# Tuning a minibinder against a Halomonadaceae acyltransferase domain protein

The target is a phospholipid/glycerol acyltransferase domain-containing protein from Halomonadaceae.

Target sequence: MTHHNNAPNASIETDPWADIRPFMDHEVADVLARLSRDNELLDALTRFRLPRLARWAPSLARGFASRAVRREVKDVSTVYEFQMRIAHYMERMIRTTTDAFEVTGLDKLDPNGAYLFIGNHRDISLDPAFVNYALYQAKRDTVRIAIGDNLLKKPYVTDLMRLNKALLYRVARGKRAMLAAYQQLSAYIRHTITEDQHSIWMAQREGRAKTALITPSPPSSKC

Starting binder: EDFSFSKEELKFILEKNKGDEKGKKIAEKAKGLDDFDFEKDAPVIISIKFKDGSEKEIPEFVL

Co-folded model of the target and the binder:
């Protein structure tokens, strides 16, 4: 009936996934404001866009970068609007660097269905971006992307990924901690697909489990 | 490395959802992981031909 893109959130106490889930629409403005003041992000942008100014007058370069970020995102208040900005940059990149971008098989999926997408892990930095671009072009909801938290070295990277529908799973040492992380992820996958009605993406690698933590057979705690 | 899951890890994670009817459906779909082959079984494929002559295929297995 109503309520698409809602996450339940009447109280923070009712959101057991708040620290791993993607950011929701009501969080976007605060996250973007935080990003516009993040010196590590601003330094990265100035080195890329204003290398001479960043070298000779870094504080001035940060000021320009901060204003540019605020201008870029001033009309962005939802995750969808944020992803439309990403889609614009992806579209430009595909148009300028490729001769063909073709997608097969999406027409066999219910456009309102929620699915688990499993990608082949060979270059995971861009594969989910291409998947989401394909979904966007087909006018479908993008996937939530499962990413290990060990890859997110800087707070602004974490913020950008969570704005782009990344969910974090905890990569922990120790069997008990990893099992708890897998249980949390399992519950979140169920919630995403069956309650939120959103698709989720995970990367599958060739090869063995991290065998120190997982037996080869399906786990069975008892019966 | 740490971004990805083996088939055994995926089955383990998905089969933890057996607690209700919706969870059983997800766990049942996990049986499809036993023998899937991305080249044969991926219902969604993204194919890219770059101007520099390189090509990329992104097969997506879908449950």
């Amino acid at each position: 009936m109503t309520h698409h893109n809602n996450a339940p959130n009447a109280s923070i106490e009712t959101d057991p996934w708040a620290d791993i889930r993607p950011f929701m629409d009501h969080e976007v403005a605060d996250v973007l404001a935080r990003l516009s003041r993040d010196n590590e992000l601003l330094d990265a942008l100035t080195r890329f866009r204003l290398p001479r100014l960043a070298r000779w007058a870094p504080s001035l370069a940060r000021g320009f970068a901060s204003r540019a970020v605020r201008r870029e995102v001033k009309d962005v208040s939802t995750v969808y609007e944020f992803q439309m900005r990403i889609a614009h940059y992806m579209e430009r990149m595909i148009r300028t660097t490729t001769d063909a971008f073709e997608v097969t098989g999406l027409d066999k999926l219910d456009p309102n269905g929620a699915y688990l997408f499993i990608g082949n892990h060979r270059d995971i930095s861009l594969d989910p971006a291409f998947v989401n671009y394909a979904l966007y072009q087909a006018k479908r909801d993008t996937v939530r992307i499962a990413i290990g938290d060990n890859l997110l070295k800087k707070p602004y990277v974490t913020d950008l990924m969570r704005l782009n529908k990344a969910l974090l799973y905890r990569v922990a040492r120790g069997k008990r901690a990893m099992l708890a992380a897998y249980q949390q992820l399992s519950a979140y996958i169920r919630h995403t697909i069956t309650e939120d009605q959103h698709s989720i993406w995970m990367a599958q690698r060739e090869g063995r489990a991290k065998t120190a933590l997982i037996t080869p057979s399906p786990p069975s705690s008892k019966c | 490395e740490d971004f990805s899951f083996s088939k055994e890890e995926l089955k383990f994670i998905l089969e933890k959802n057996k607690g209700d009817e919706k969870g059983k459906k997800i766990a049942e779909k996990a049986k499809g992981l036993d023998d899937f082959d991305f080249e044969k079984d991926a219902p969604v494929i993204i194919s890219i031909k770059f101007k520099d002559g390189s090509e990329k295929e992104i097969p997506e297995f879908v449950l």

All structures and binding changes here are computed predictions, not laboratory measurements.

## Round 1: K16->L

K16, in the binder's first helix, lies against target Q183 and S186. Substituting leucine is predicted to improve binding, and this design becomes the current lead.

L16 keeps those neighbors and adds target Y182, while binder N17 gains a hydrogen bond to target R190. A nonpolar side chain probably suits the tyrosine ring better than a charged one.

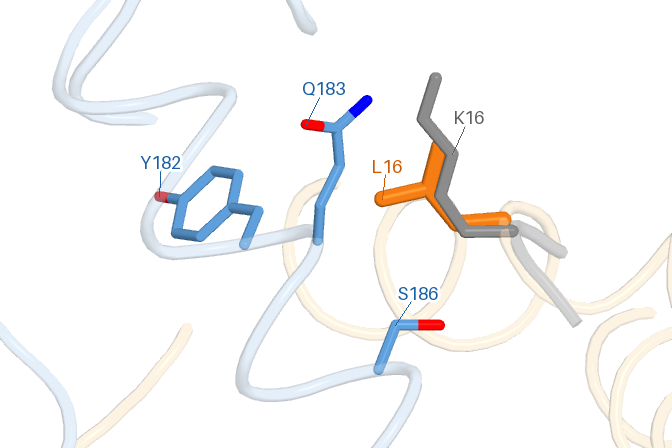
K16->L beside target Y182, Q183 and S186, with the old side chain gray, the new one orange and target residues blue. Each close-up shows one of several predicted models, with close polar atoms joined by dashes; only those that persist from model to model count as bonds in the text.

## Round 2: I13->N

Binder I13, a turn earlier, nestles against target Y182, L185 and S186. With asparagine, predicted affinity is far lower, so the current lead keeps isoleucine.

N13 retains the backbone hydrogen bond to S186 and still meets Y182 and L185, but binder L14 loses target I189. Burying a polar amide in this largely hydrophobic patch likely costs hydration with little in return.

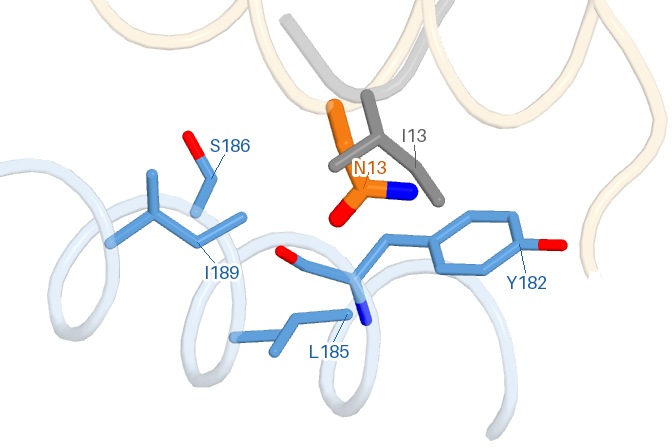
I13->N with target Y182, L185, S186 and I189.

## Round 3: F3->Y

F3, in the binder's opening loop, touches target H121, I147, L151, W201 and A203. Predicted binding is essentially unchanged with tyrosine, and F3 stays.

Y3 hydrogen-bonds to H121 and still meets L151, but leaves the other hydrophobic partners. The polar gain may offset the lost packing.

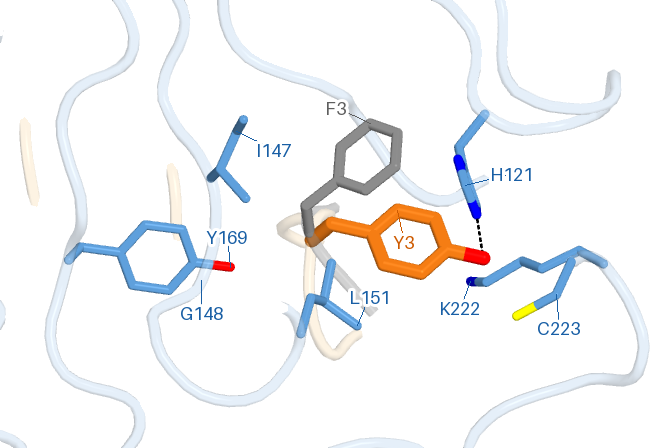
F3->Y with target residues including H121, I147, L151 and Y169.

## Round 4: D20->Q

Binder loop residue D20 forms a salt bridge with target R190. Glutamine leaves predicted affinity about level and is not adopted.

Q20 rests against R190 without the charge pairing, which suggests the bridge adds little, perhaps because water competes for both partners.

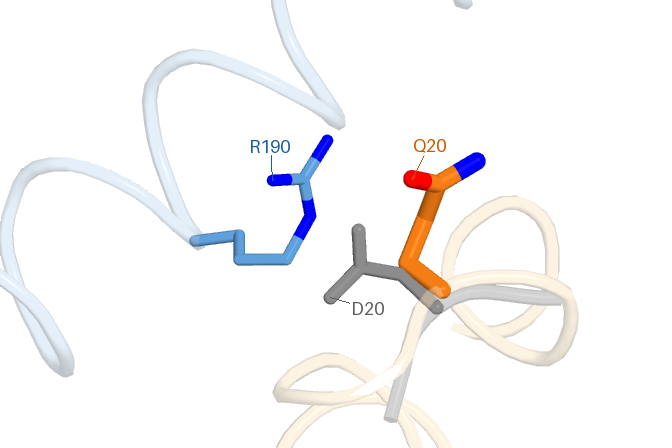
D20->Q next to target R190.

## Round 5: F50->Y

F50, in the binder's first strand, contacts target T98. Tyrosine is predicted neither to strengthen nor to weaken binding, so the current lead stands.

Y50 keeps the same contact. Its hydroxyl finds no hydrogen-bond partner on the target, so the rings probably do the same job.

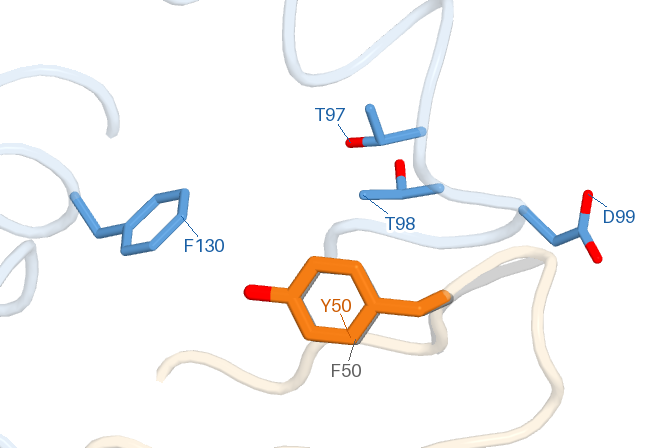
F50->Y with target T97, T98, D99 and F130.

## Round 6: I45->Y

Binder I45, on the same strand, pairs its backbone with target T104. The tyrosine variant has similar predicted affinity and is set aside.

Y45 preserves that hydrogen bonding. A contact made through the main chain likely depends little on which side chain is attached.

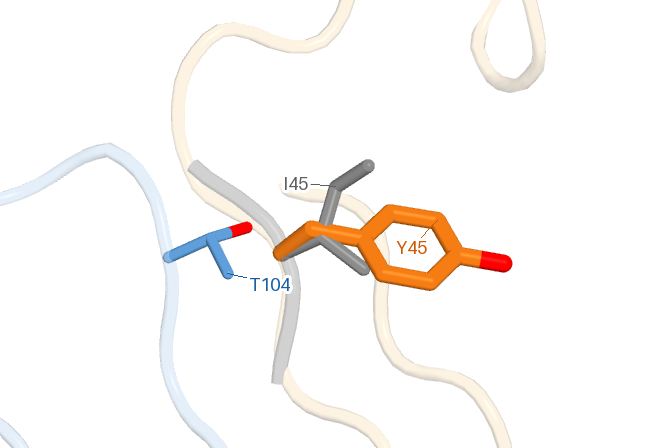
I45->Y opposite target T104.

## Round 7: L10->D

L10 projects from the binder's first helix onto target I118, M202 and Q204. Aspartate is predicted to impair binding severely, and the current lead retains leucine.

D10 has no lasting partner on the target, the binder settles differently, and its F3 loses target I147, L151 and W201. A short, charged side chain presumably cannot replace a hydrophobic anchor that helps position the binder.

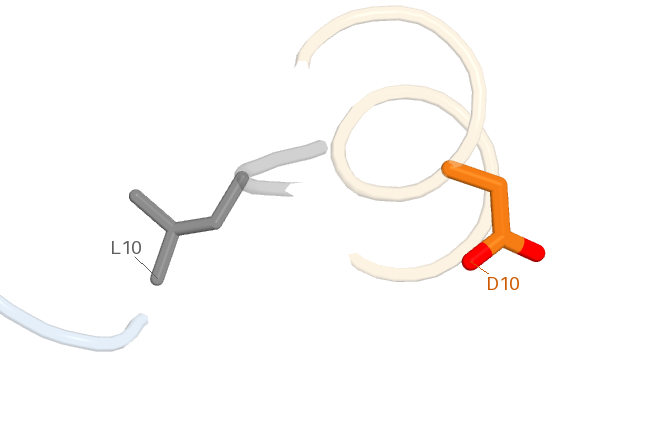
L10->D with the old binder overlaid on the new pose and no target residue near enough to draw.

## Round 8: E60->N

In the binder's second strand, E60 touches target V131 and hydrogen-bonds to W201. Predicted binding holds steady with asparagine, so E60 remains.

N60 keeps the bond to W201 and exchanges V131 for target F117. A neutral hydrogen-bonding group seems to serve as well as a charged one.

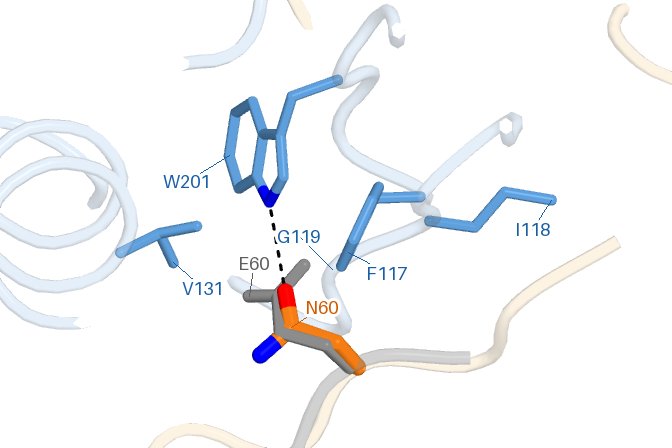
E60->N with target residues including F117, V131 and W201.

## Round 9: E1->F

The binder's first residue, E1, leans on target L151. Phenylalanine makes no real difference to predicted affinity and is not kept.

F1 only grazes L151. A chain end may be too mobile to hold a ring against the surface.

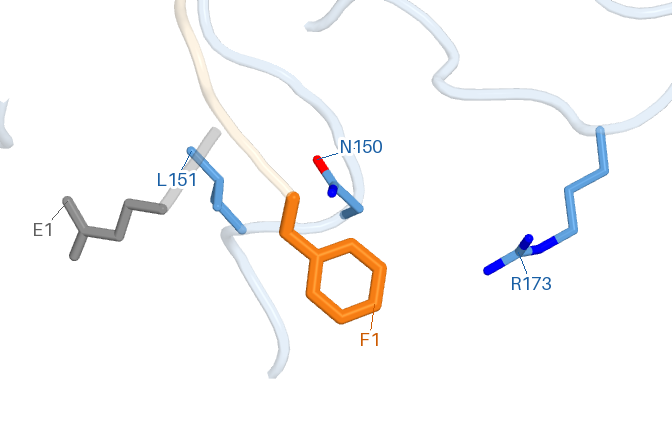
E1->F near target N150, L151 and R173, with the old binder overlaid on the new pose.

## Round 10: I48->R

Binder I48, in the first strand, contacts target T98, F101 and F130. With arginine, predicted binding is about the same, and the current lead is unaltered.

R48 still meets both rings and hydrogen-bonds to T98. Its long aliphatic stem probably stands in for isoleucine, so a hydrophobic site need not exclude every charged residue.

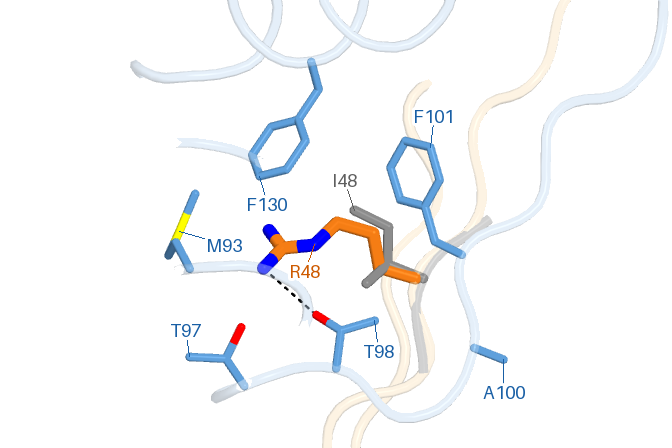
I48->R with target residues including T98, F101 and F130.

## Round 11: E9->D

E9, in the binder's first helix, forms a salt bridge with target R205, hydrogen-bonds to the K210 backbone and touches A209 and I214. Shortening it to aspartate leaves predicted affinity much as it was, so E9 stays.

D9 gives up those partners and hydrogen-bonds to target Y182 instead. One polar arrangement apparently substitutes for another.

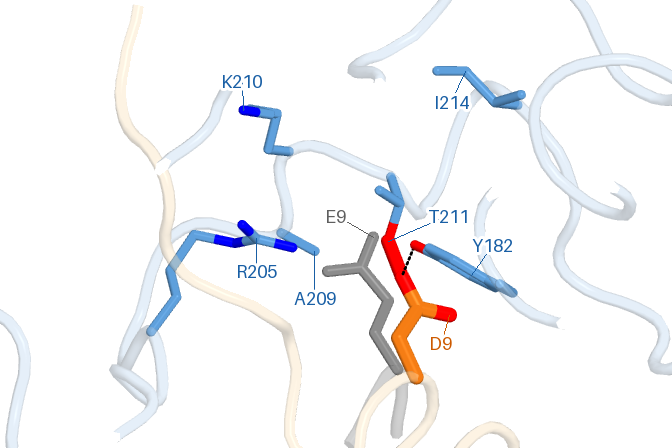
E9->D with target residues including Y182, R205, A209 and K210.

## Round 12: L33->V

L33, in the binder's second helix, only brushes target I118. Predicted binding is unchanged with valine, which is not carried forward.

V33 is equally peripheral, so there is probably little to gain or lose by trimming this side chain.

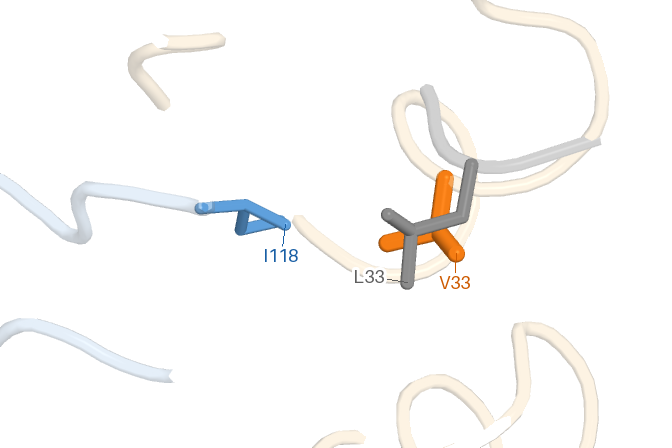
L33->V near target I118.

## Round 13: S4->T

Binder loop residue S4 touches target H121, A203 and R205, with a backbone hydrogen bond to R205. Threonine gives comparable predicted affinity, and serine is retained.

T4 reproduces all these contacts. The extra methyl group seems to fit without adding anything useful.

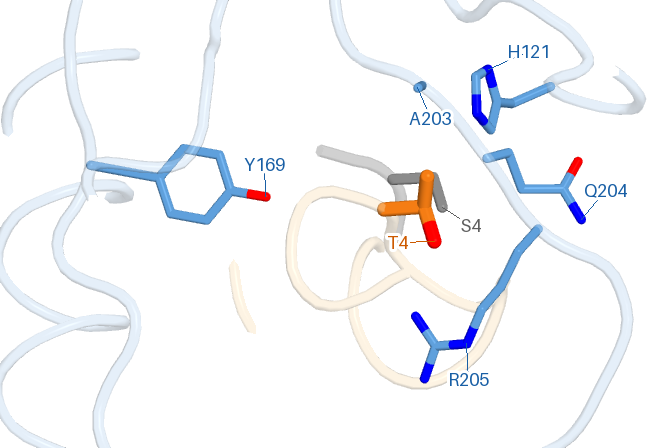
S4->T with target residues including H121, A203 and R205.

## Round 14: D2->F

In the current lead, loop residue D2 makes a salt bridge with target K210. Phenylalanine has no appreciable effect on predicted binding and is passed over.

F2 skims target H121 and L151, while binder F3 loses L151, W201 and A203. The contacts do not explain why these losses cost so little.

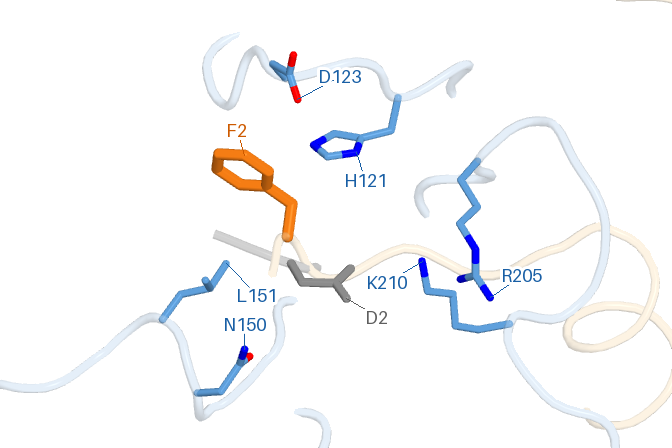
D2->F with target residues including H121, L151 and K210.

## Round 15: L63->R

The binder's last residue, L63, pairs its backbone with target L116 and lies against L116 and I118. Predicted affinity is similar with arginine, so leucine stays.

R63 loses the side-chain packing but keeps the backbone pairing, likely the more important interaction here.

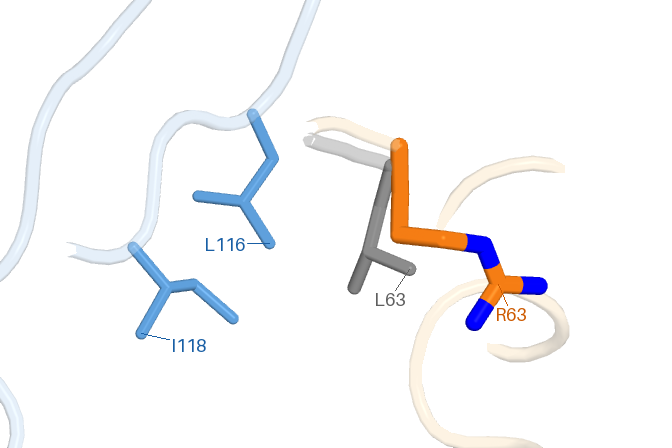
L63->R beside target L116 and I118.

## Round 16: F61->M

F61, in the binder's second strand, meets target I118 through both backbone hydrogen bonding and side-chain packing. Methionine is predicted to strengthen binding, and this design becomes the current lead.

M61 keeps both interactions. Elsewhere, binder E9 gains target Y182 and binder F38 loses target Q204. Flexible methionine may fit against I118 more comfortably than a rigid ring, though the contacts alone do not explain the gain.

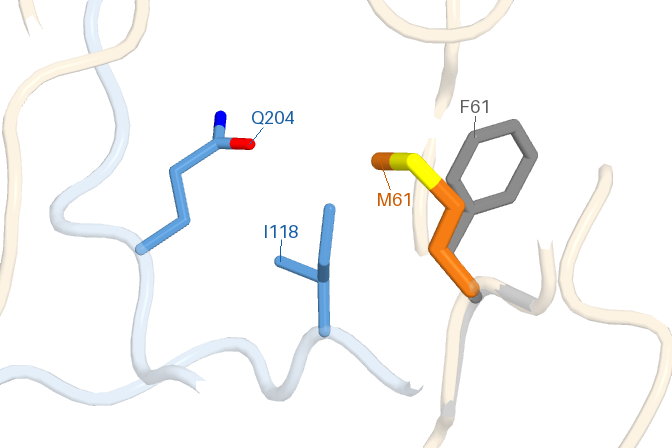
F61->M with target I118 and Q204.

## Round 17: F12->E

Binder F12, in the first helix, rests on target L179 and Y182. Glutamate leaves predicted binding roughly unchanged, and the current lead keeps F12.

E12 still meets Y182 but loses L179, and binder N17 loses its hydrogen bond to target R190. Position 12 may lie nearer the rim than 10 or 13, where a charge can reach water.

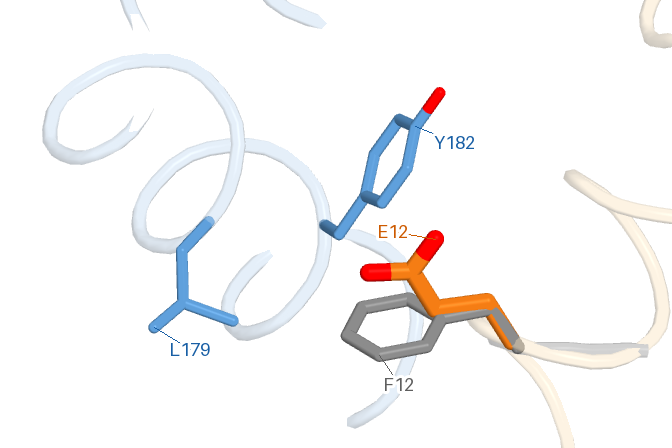
F12->E with target L179 and Y182.

## Round 18: V44->F

V44, in the binder's first strand, makes only glancing contact with target T104, G105, L106 and L109. Predicted affinity is about equal with phenylalanine, so valine remains.

F44 reaches target V103, L106 and F117, but binder I46 loses V103 and A134. The ring appears to redistribute packing rather than add to it.

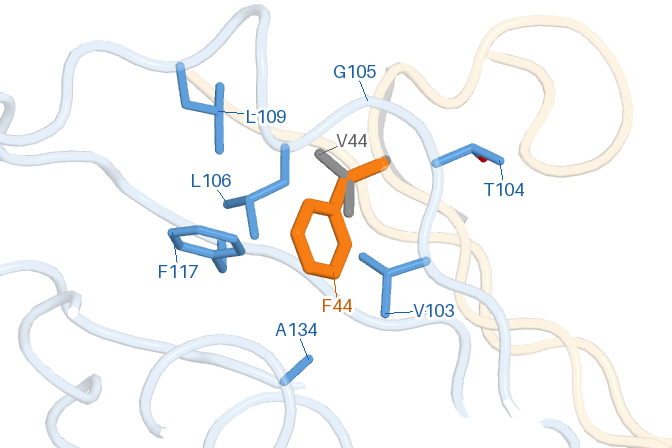
V44->F with target residues including V103, L106, F117 and A134.

## The final design

The best design carries K16->L/F61->M. Its predicted affinity is much higher than the starting binder's, and its interface is modelled with confidence.

Final binder: EDFSFSKEELKFILELNKGDEKGKKIAEKAKGLDDFDFEKDAPVIISIKFKDGSEKEIPEMVL

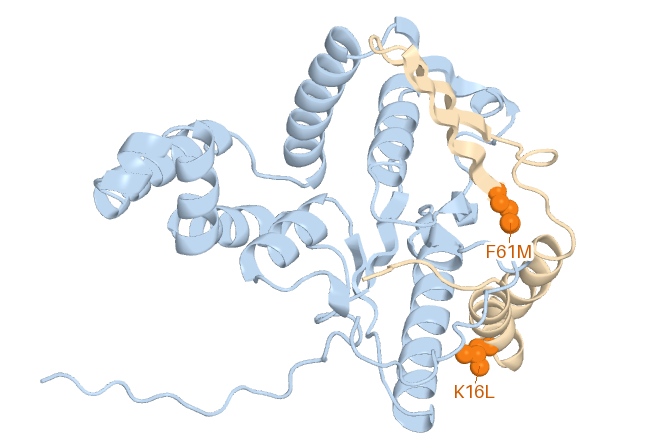
The final complex, with the target pale blue, the binder pale orange and side chains that differ from the start as orange spheres.

## What this target wants from a binder

The predictions favor a hydrophobic face on the binder's first helix: leucine at 10 against target I118, M202 and Q204, isoleucine at 13 against Y182, L185 and S186, and leucine rather than lysine at 16 beside Y182. Avoid aspartate at 10 and asparagine at 13, the substitutions that sharply reduce predicted binding.

The modelled interface also rests on backbone pairing. Binder residues 45, 47, 49 and 51 run along target T97 to T104, while 61 and 63 pair with target I118 and L116. The predictions favor methionine over phenylalanine at 61, whereas 45 and 63 tolerate quite different side chains with the pairing intact. Binder F5, L14, I46 and V62 add hydrophobic contacts, but their preferences are untested.

Elsewhere the predictions are permissive. The salt bridges from binder positions 2, 9 and 20 are individually dispensable, and new aromatic rings at 1, 2, 44 or 45 bring no predicted benefit. The predictions favor preserving the helix anchors and strand pairing, then refining the fit of nonpolar side chains that already meet the target.